# Nanobody variants against a plasmid stabilization protein

The target was a plasmid stabilization protein from the Rhizobium/Agrobacterium group.

Target sequence: MERLPVEYRPEAVDDIEQLFSYILETSFDAVTAARFIDRVFERCEKIGDAPFGGVSRDDLGPGIRSVPFERKAVILYAVRDRTVWITNIFSGRRDYATLLRQTPTDE

Starting nanobody, numbered sequentially along the chain: EVQLVESGGGLVQPGGSLTLSCAASGFTISNYILAWYRQAPGKKRELVAYINSFGFSGYMKSVKGRFTISRDNAKNSVYLQMNSLRAEDTAVYYCAAATYSGPTVYWGQGTLVTVSS

This is the structural model for those sequences.
């Protein structure tokens, strides 16, 4: 079994923090919110077992790959230097809306 | 058997600080979501802070920036550092532990924190 270590960029940690807050506010169940976030971490760690199993998302950045998670989130990562780097965790409701509102720079 | 024992509660003035401790036995904390909850009179028990099995911590909005959850694996313990305490922080504080899957949540007995002048 060829496993790569999994590391988390600061942006991914911030995304996870925001996701926790959102779920806590909408579910009013702290155990449910905490357990969902822990399942996100567990899924992220499993990317290390099959680093190239995600879908290529070069439209979001060079070398970016994605895996879906529980219909509510998309985990973005890249493989660099034999390490899986979790770059972002996007919610389908808010993060797609944010991506769609951002205009590519005309530069 | 699994036990969680809180300590460190007491009476403190507004603006003061207090450190709560929770000692675990019967399991190794590194594989558990650990949390502090509180329950004020007439209110539902609410999450204050958690720290997961990967070291990520989260906080309710009203305590973020004032409270810090931490763990010490060598002492099999979890802590809540409470700074800039306010009257609304008065509650019984509970330590809790759970795996990320399954229905079981272990609870401590609670420790009373009173913030009063």
């Amino acid at each position: 079994m060829e496993r790569l270590p999994v590391e988390y960029r600061p942006e991914a940690v911030d995304d996870i923090e925001q996701l926790f807050s959102y779920i806590l506010e909408t579910s009013f169940d702290a155990v449910t919110a905490a357990r969902f976030i822990d399942r996100v971490f567990e899924r992220c760690e499993k990317i290390g077992d099959a680093p190239f199993g995600g879908v290529s998302r070069d439209d979001l950045g060079p070398g970016i790959r994605s895996v879906p998670f529980e219909r509510k989130a998309v985990i973005l990562y890249a493989v660099r230097d034999r390490t899986v780097w979790i770059t972002n965790i996007f919610s389908g409701r808010r993060d797609y809306a944010t991506l769609l509102r951002q205009t590519p720079t005309d530069e | 058997e699994v036990q969680l024992v809180e300590s460190g509660g007491g009476l403190v003035q507004p603006g003061g600080s207090l450190t709560l401790s929770c000692a675990a036995s019967g399991f190794t904390i590194s594989n558990y979501i650990l949390a502090w909850y509180r329950q004020a009179p007439g209110k539902k028990r609410e999450l204050v802070a958690y720290i997961n099995s990967f070291g990520f911590s989260g906080y309710m909005k009203s305590v973020k920036g004032r409270f810090t959850i931490s763990r010490d694996n060598a002492k099999n313990s979890v802590y809540l550092q409470m700074n800039s305490l306010r009257a609304e922080d008065t509650a019984v504080y509970y330590c809790a532990a759970a795996t990320y899957s399954g229905p079981t949540v272990y609870w401590g007995q609670g420790t009373l924190v009173t913030v009063s002048s």

All structures and binding effects were computed predictions, and none was measured.

1. The first variant combined I33F in CDR1 with P103E in CDR3. I33 had rested against target A34, R35 and D38, while P103 only grazed R35. The swaps basically left predicted binding as it was, and the starting design remained the current lead. F33 touched only target A34, and binder T99 and G102 lost their backbone hydrogen bonds to R35. A new contact between binder F56 and target F20 may have offset these losses.

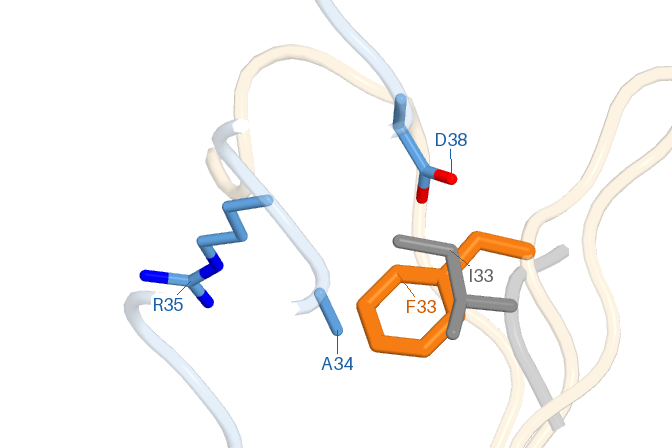
I33F beside target A34, R35 and D38, with the old side chain gray, the new one orange and target residues blue. In every panel, a dashed line is a polar contact in that particular model; a bond that most other predictions lack is treated as absent in the text.

2. F54S and G58A both changed CDR2, where F54 had lain against target F41, E42 and E45 and G58 had brushed F20. Against the current lead, the variant was predicted to be a poorer binder and was dropped. It had no reliable modelled pose. Losing the ring beside target F41 was a plausible cause, though the swaps were not separated.

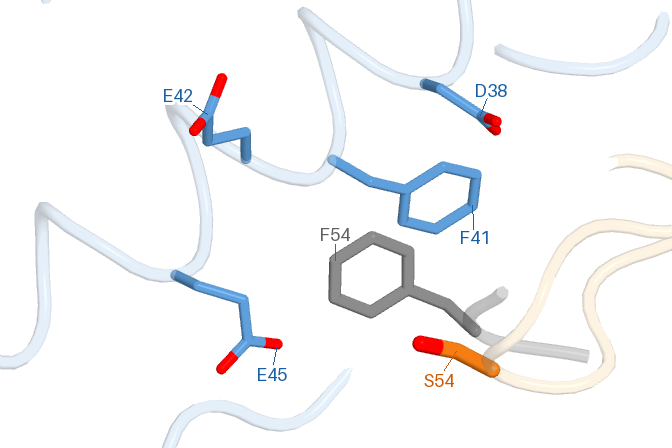
F54S with target D38, F41, E42 and E45.

3. F54M replaced the same ring beside target F41, and Y100E replaced a CDR3 tyrosine that had touched target D38, R39 and E42. The predicted outcome was a less stable complex, so neither was kept. The binder could not be placed with confidence. Either the missing ring at 54 or an acid near the target's acids could have been responsible.

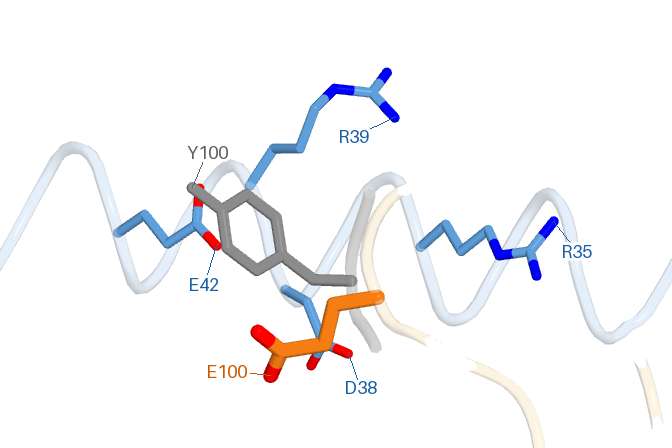
Y100E with target R35, D38, R39 and E42.

4. Y100F removed only the hydroxyl from the ring lying on target D38, R39 and E42. In essence, it did nothing to predicted binding and was not adopted. F100 still met D38 and E42 but no longer R39, which suggested that the hydroxyl contributed little.

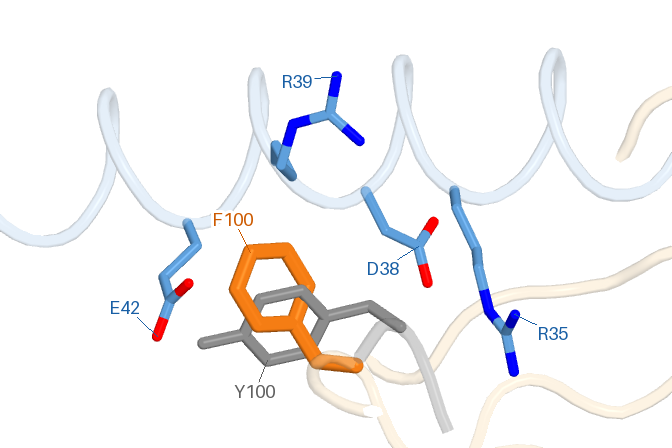
Y100F with target R35, D38, R39 and E42.

5. I33R and F54M changed the residues facing target A34, R35 and D38 and target F41, E42 and E45, respectively. The variant was expected to bind less well than the current lead and was set aside. No dependable pose emerged. Arginine may have fitted badly beside the positive target R35, but F54M had now appeared in two unfavorable pairs.

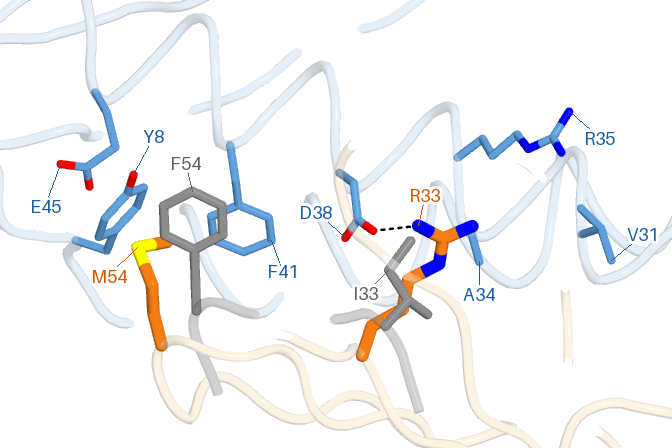
I33R and F54M with target Y8, V31, A34, R35, D38, F41 and E45.

6. I33Q put an amide where isoleucine had contacted target A34, R35 and D38. The computed outcome was a complex of about the same stability, and the current lead stayed. Q33 kept the A34 contact and hydrogen-bonded to D38, perhaps making up for the packing it lost on R35.

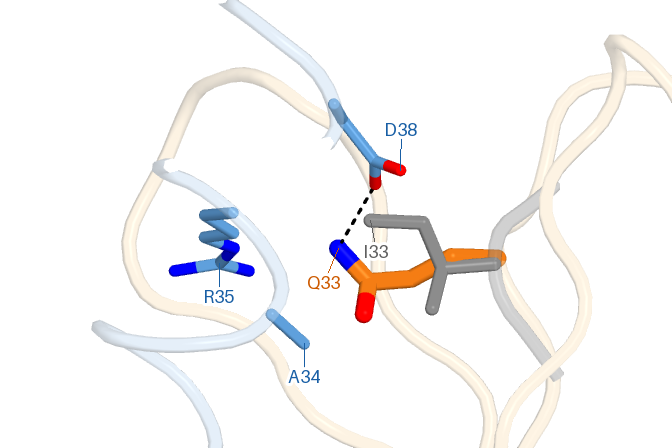
I33Q with target A34, R35 and D38.

7. Y59V in CDR2 and P103Q in CDR3 replaced residues that had only skimmed target F20 and R35, respectively. Their net effect was to reduce predicted binding, and they were discarded. The pose was uncertain, and such light contacts did not explain the result. Either original residue may have helped to shape its loop.

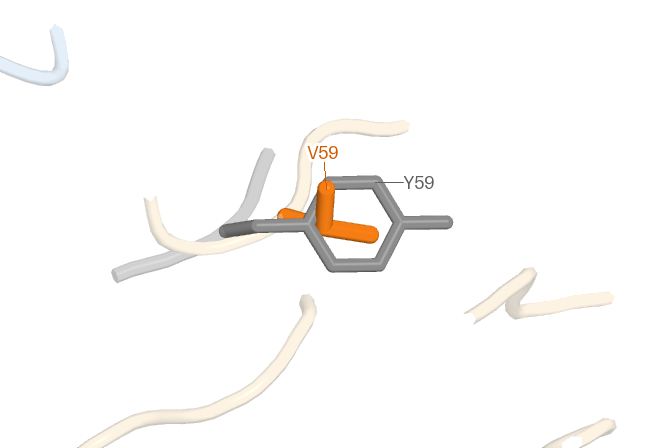
Y59V, with no target residue close enough to be drawn.

8. N52Q lengthened a CDR2 side chain that had touched and hydrogen-bonded to target D38, and T99V altered a CDR3 residue whose backbone bonded to target R35. Relative to the current lead, the pair gave a weaker predicted binder and was not kept. No trustworthy pose was obtained. The longer amide may have missed D38, or the loop may have needed the threonine hydroxyl.

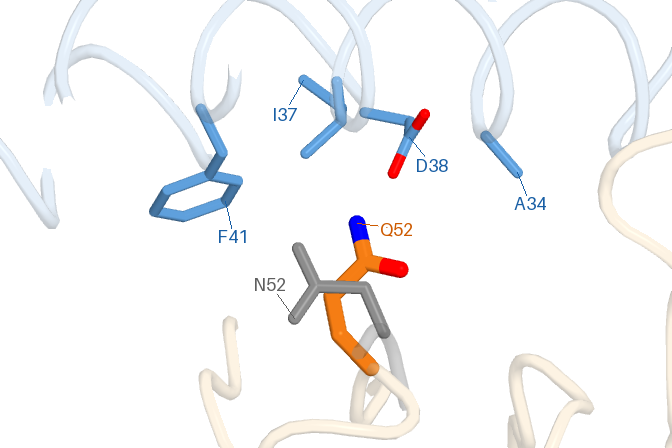
N52Q with target A34, I37, D38 and F41.

9. I33Q, beside target A34, returned with F56M in CDR2, where the ring had sat against target I16, E17 and F41. The modelled outcome was a destabilized complex, and the variant was dropped. Its placement was unresolved. Because I33Q alone had been neutral, F56M was the likelier cause, with a flexible methionine perhaps covering I16 and F41 less well than a flat ring.

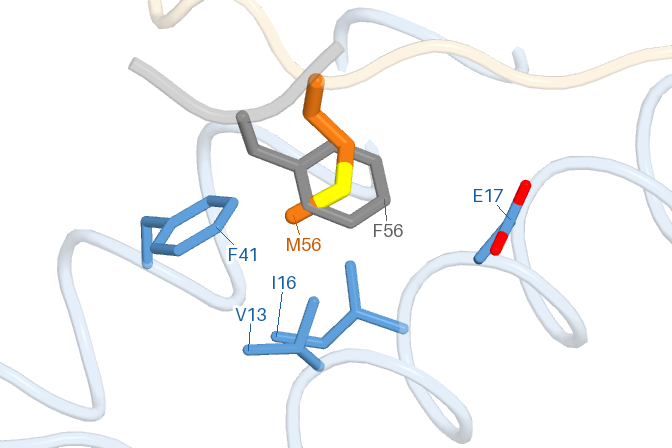
F56M with target V13, I16, E17 and F41.

10. F54K and Y100K put lysines in place of rings that together had covered target D38, R39, F41, E42 and E45. What this did was lower predicted binding, so the current lead stood. There was no reliable pose to inspect. Positive charge near the target's acids apparently could not replace the lost packing.

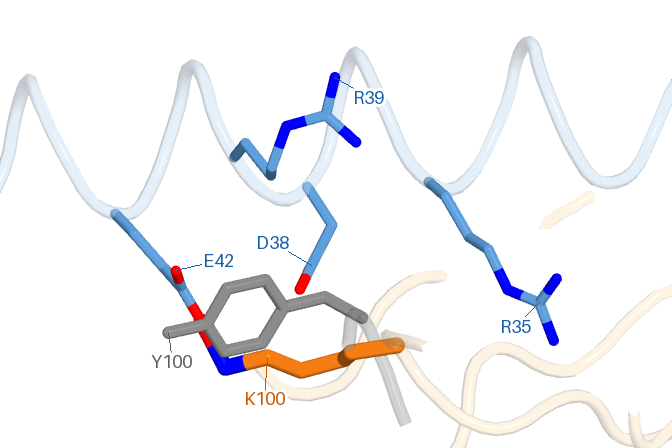
Y100K with target R35, D38, R39 and E42.

11. F54Y added a hydroxyl to the ring on target F41, E42 and E45, while Y100D removed the ring on D38, R39 and E42. The variant was predicted to bind about as well as the current lead and was not adopted. Y54 kept the phenylalanine's contacts. D100 touched target D38 and sat near the like charges of D38 and E42. A ring therefore seemed more important at 54 than at 100, although opposing effects could have cancelled.

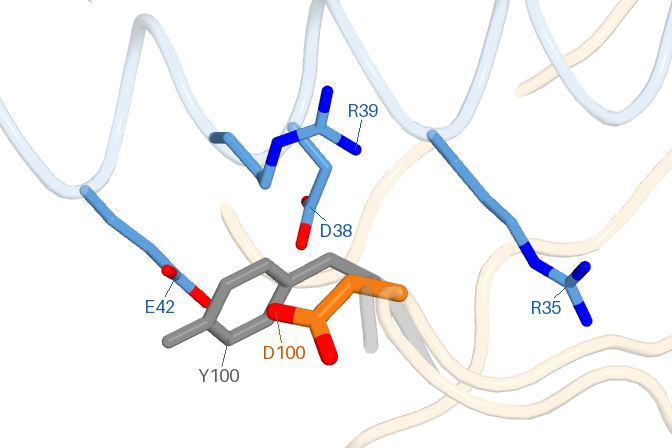
Y100D with target R35, D38, R39 and E42.

12. Y100E and G102E added acids to CDR3, where Y100 had met target D38, R39 and E42 and the G102 backbone had bonded to R35. The predicted outcome was essentially unchanged stability, and neither was carried forward. E102 kept the backbone bond. E100 made its own to R35 and touched R39, possibly balancing repulsion from target E42. This pointed to F54M as the likelier problem in variant 3.

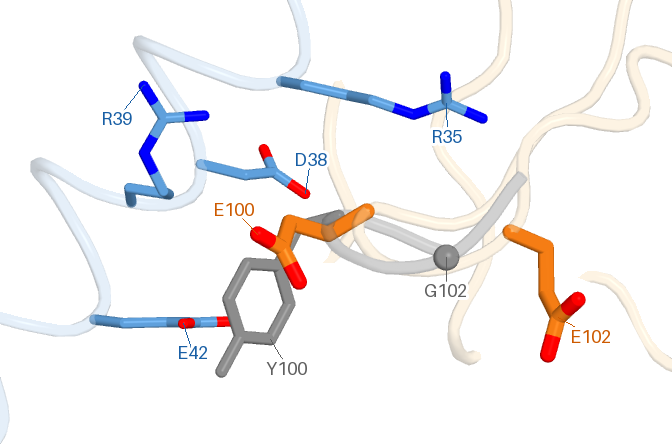
Y100E and G102E with target R35, D38, R39 and E42.

13. P103Y replaced the CDR3 proline that had hardly reached target R35. Put simply, it weakened predicted binding and was rejected. With no confident placement, contacts offered no explanation. Tyrosine's bulk may have disturbed the loop, since losing the proline had been tolerated in variant 1.

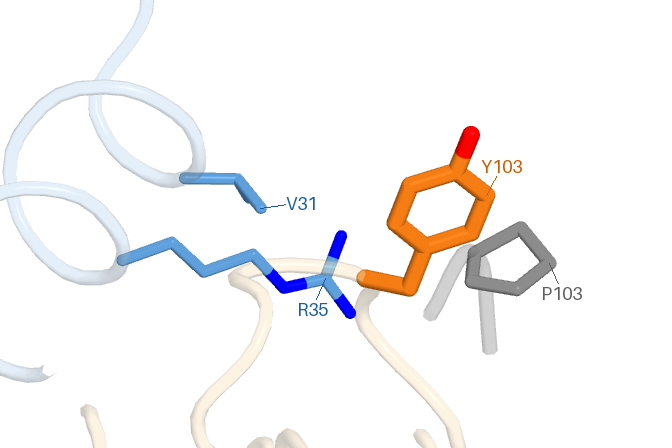
P103Y laid onto the earlier design's pose, with target V31 and R35.

14. Y59W in CDR2 and V105D in CDR3 changed residues in marginal contact with target F20 and R35, respectively. Compared with the current lead, the variant was a poorer binder in prediction and was dropped. Its pose was unreliable and the cause unclear. Both swaps at 59 had fared badly, but each came with a partner.

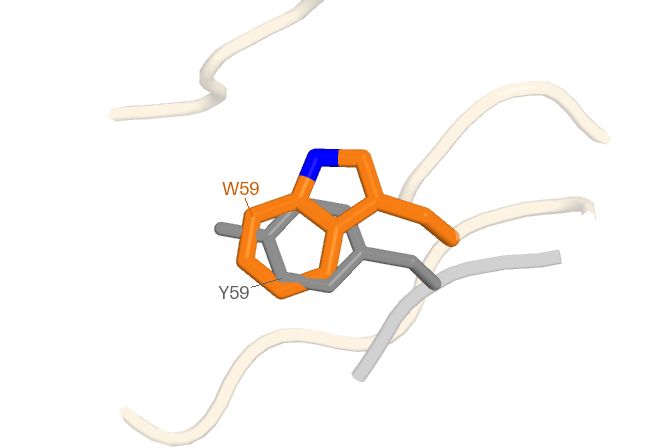
Y59W, with no target residue near enough to be shown.

15. Y100S put a small polar residue where the ring had lain on target D38, R39 and E42. The computed outcome was a more stable complex, and the variant became the current lead. S100 touched D38 and hydrogen-bonded to E42, while binder V105 gained packing on target V31. A short, uncharged hydrogen-bond donor probably suited this acidic spot, and may have let CDR3 settle closer.

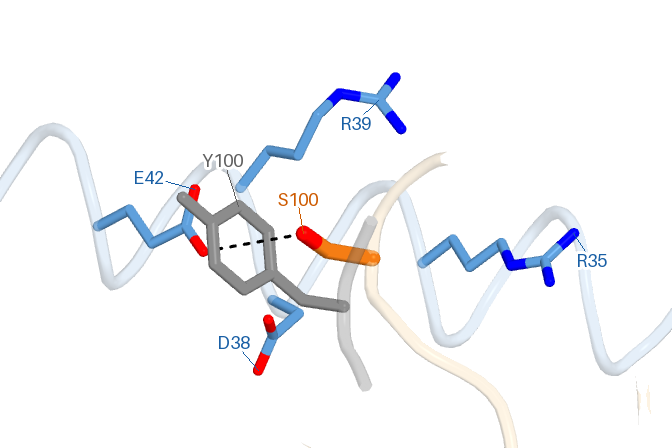
Y100S with target R35, D38, R39 and E42.

16. G58Y in CDR2 and A98F in CDR3 were made on top of Y100S. G58 had no steady target contact, and A98 had only grazed target V31 and R35. The swaps greatly boosted predicted binding, and both entered the current lead. Y58 lay against target E17 and F20 and hydrogen-bonded to S21, while F98 covered V31, A34 and R35. Binder M60 gained contact with target L24, and binder Y37 lost contact with target A30. The rings likely filled unused space along the helices, though their separate contributions were unknown.

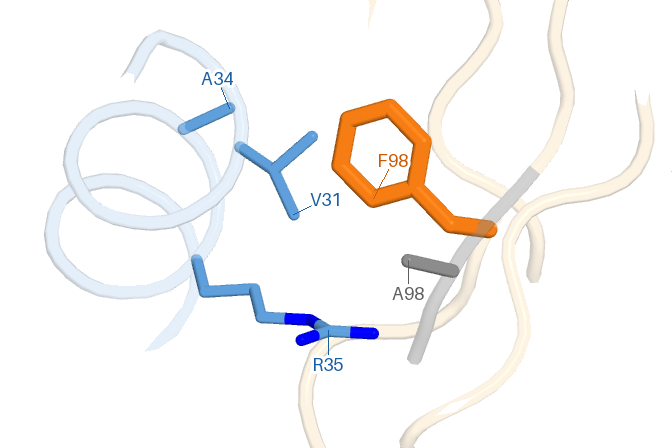
A98F with target V31, A34 and R35.

17. F54Y was paired with G102S. In the current lead, F54 had touched target D38, F41, E42 and E45, and the G102 backbone had bonded to R35. Against that lead, the variant was predicted to be a better binder, and both swaps were kept. Y54 retained F41, E42 and E45, and S102 kept the backbone bond. Binder P103 added another to target R35, and S100 shifted its packing from D38 to R35. A closer fit of CDR3 around R35 may have helped, but neither swap was tested alone.

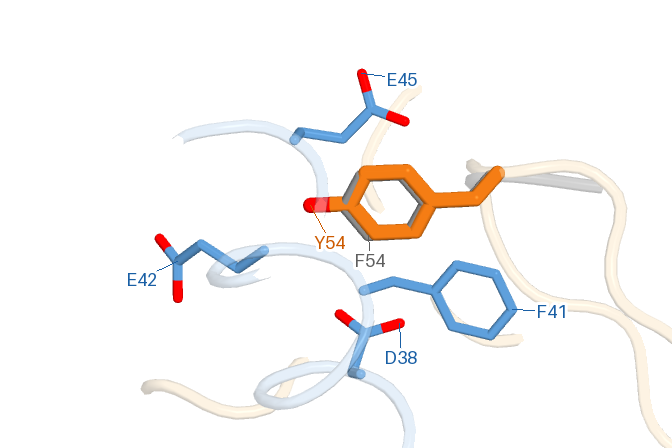
F54Y with target D38, F41, E42 and E45.

Variant 17 was the best overall. It carried F54Y, G58Y, A98F, Y100S and G102S and was predicted to bind far better than the start.

Final sequence: EVQLVESGGGLVQPGGSLTLSCAASGFTISNYILAWYRQAPGKKRELVAYINSYGFSYYMKSVKGRFTISRDNAKNSVYLQMNSLRAEDTAVYYCAAFTSSSPTVYWGQGTLVTVSS

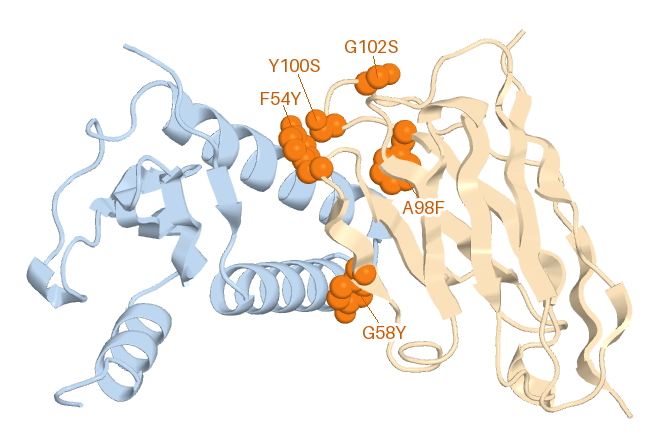
The whole final complex, with the target pale blue, the binder pale orange and side chains that differ from the start as orange spheres.

The predictions favored aromatic coverage of the target's helices: binder Y54 on target F41, E42 and E45; F56 on I16, E17, I37 and F41; Y58 on E17 and F20, with a hydrogen bond to S21; and F98 on V31, A34 and R35. Binder I33, L47, Y50, M60 and V105 supplied the surrounding packing. They also favored a small polar residue at binder position 100 and a CDR3 that held target R35 through the backbone at 99, 102 and 103.

Added charges brought no predicted gain in any variant, despite the target's charged surface. The predictions argued against tyrosine at binder position 103 and, on the evidence of paired swaps, against giving up the rings at 54 and 56. More tentatively, they favored leaving binder N52, Y59 and T99 alone.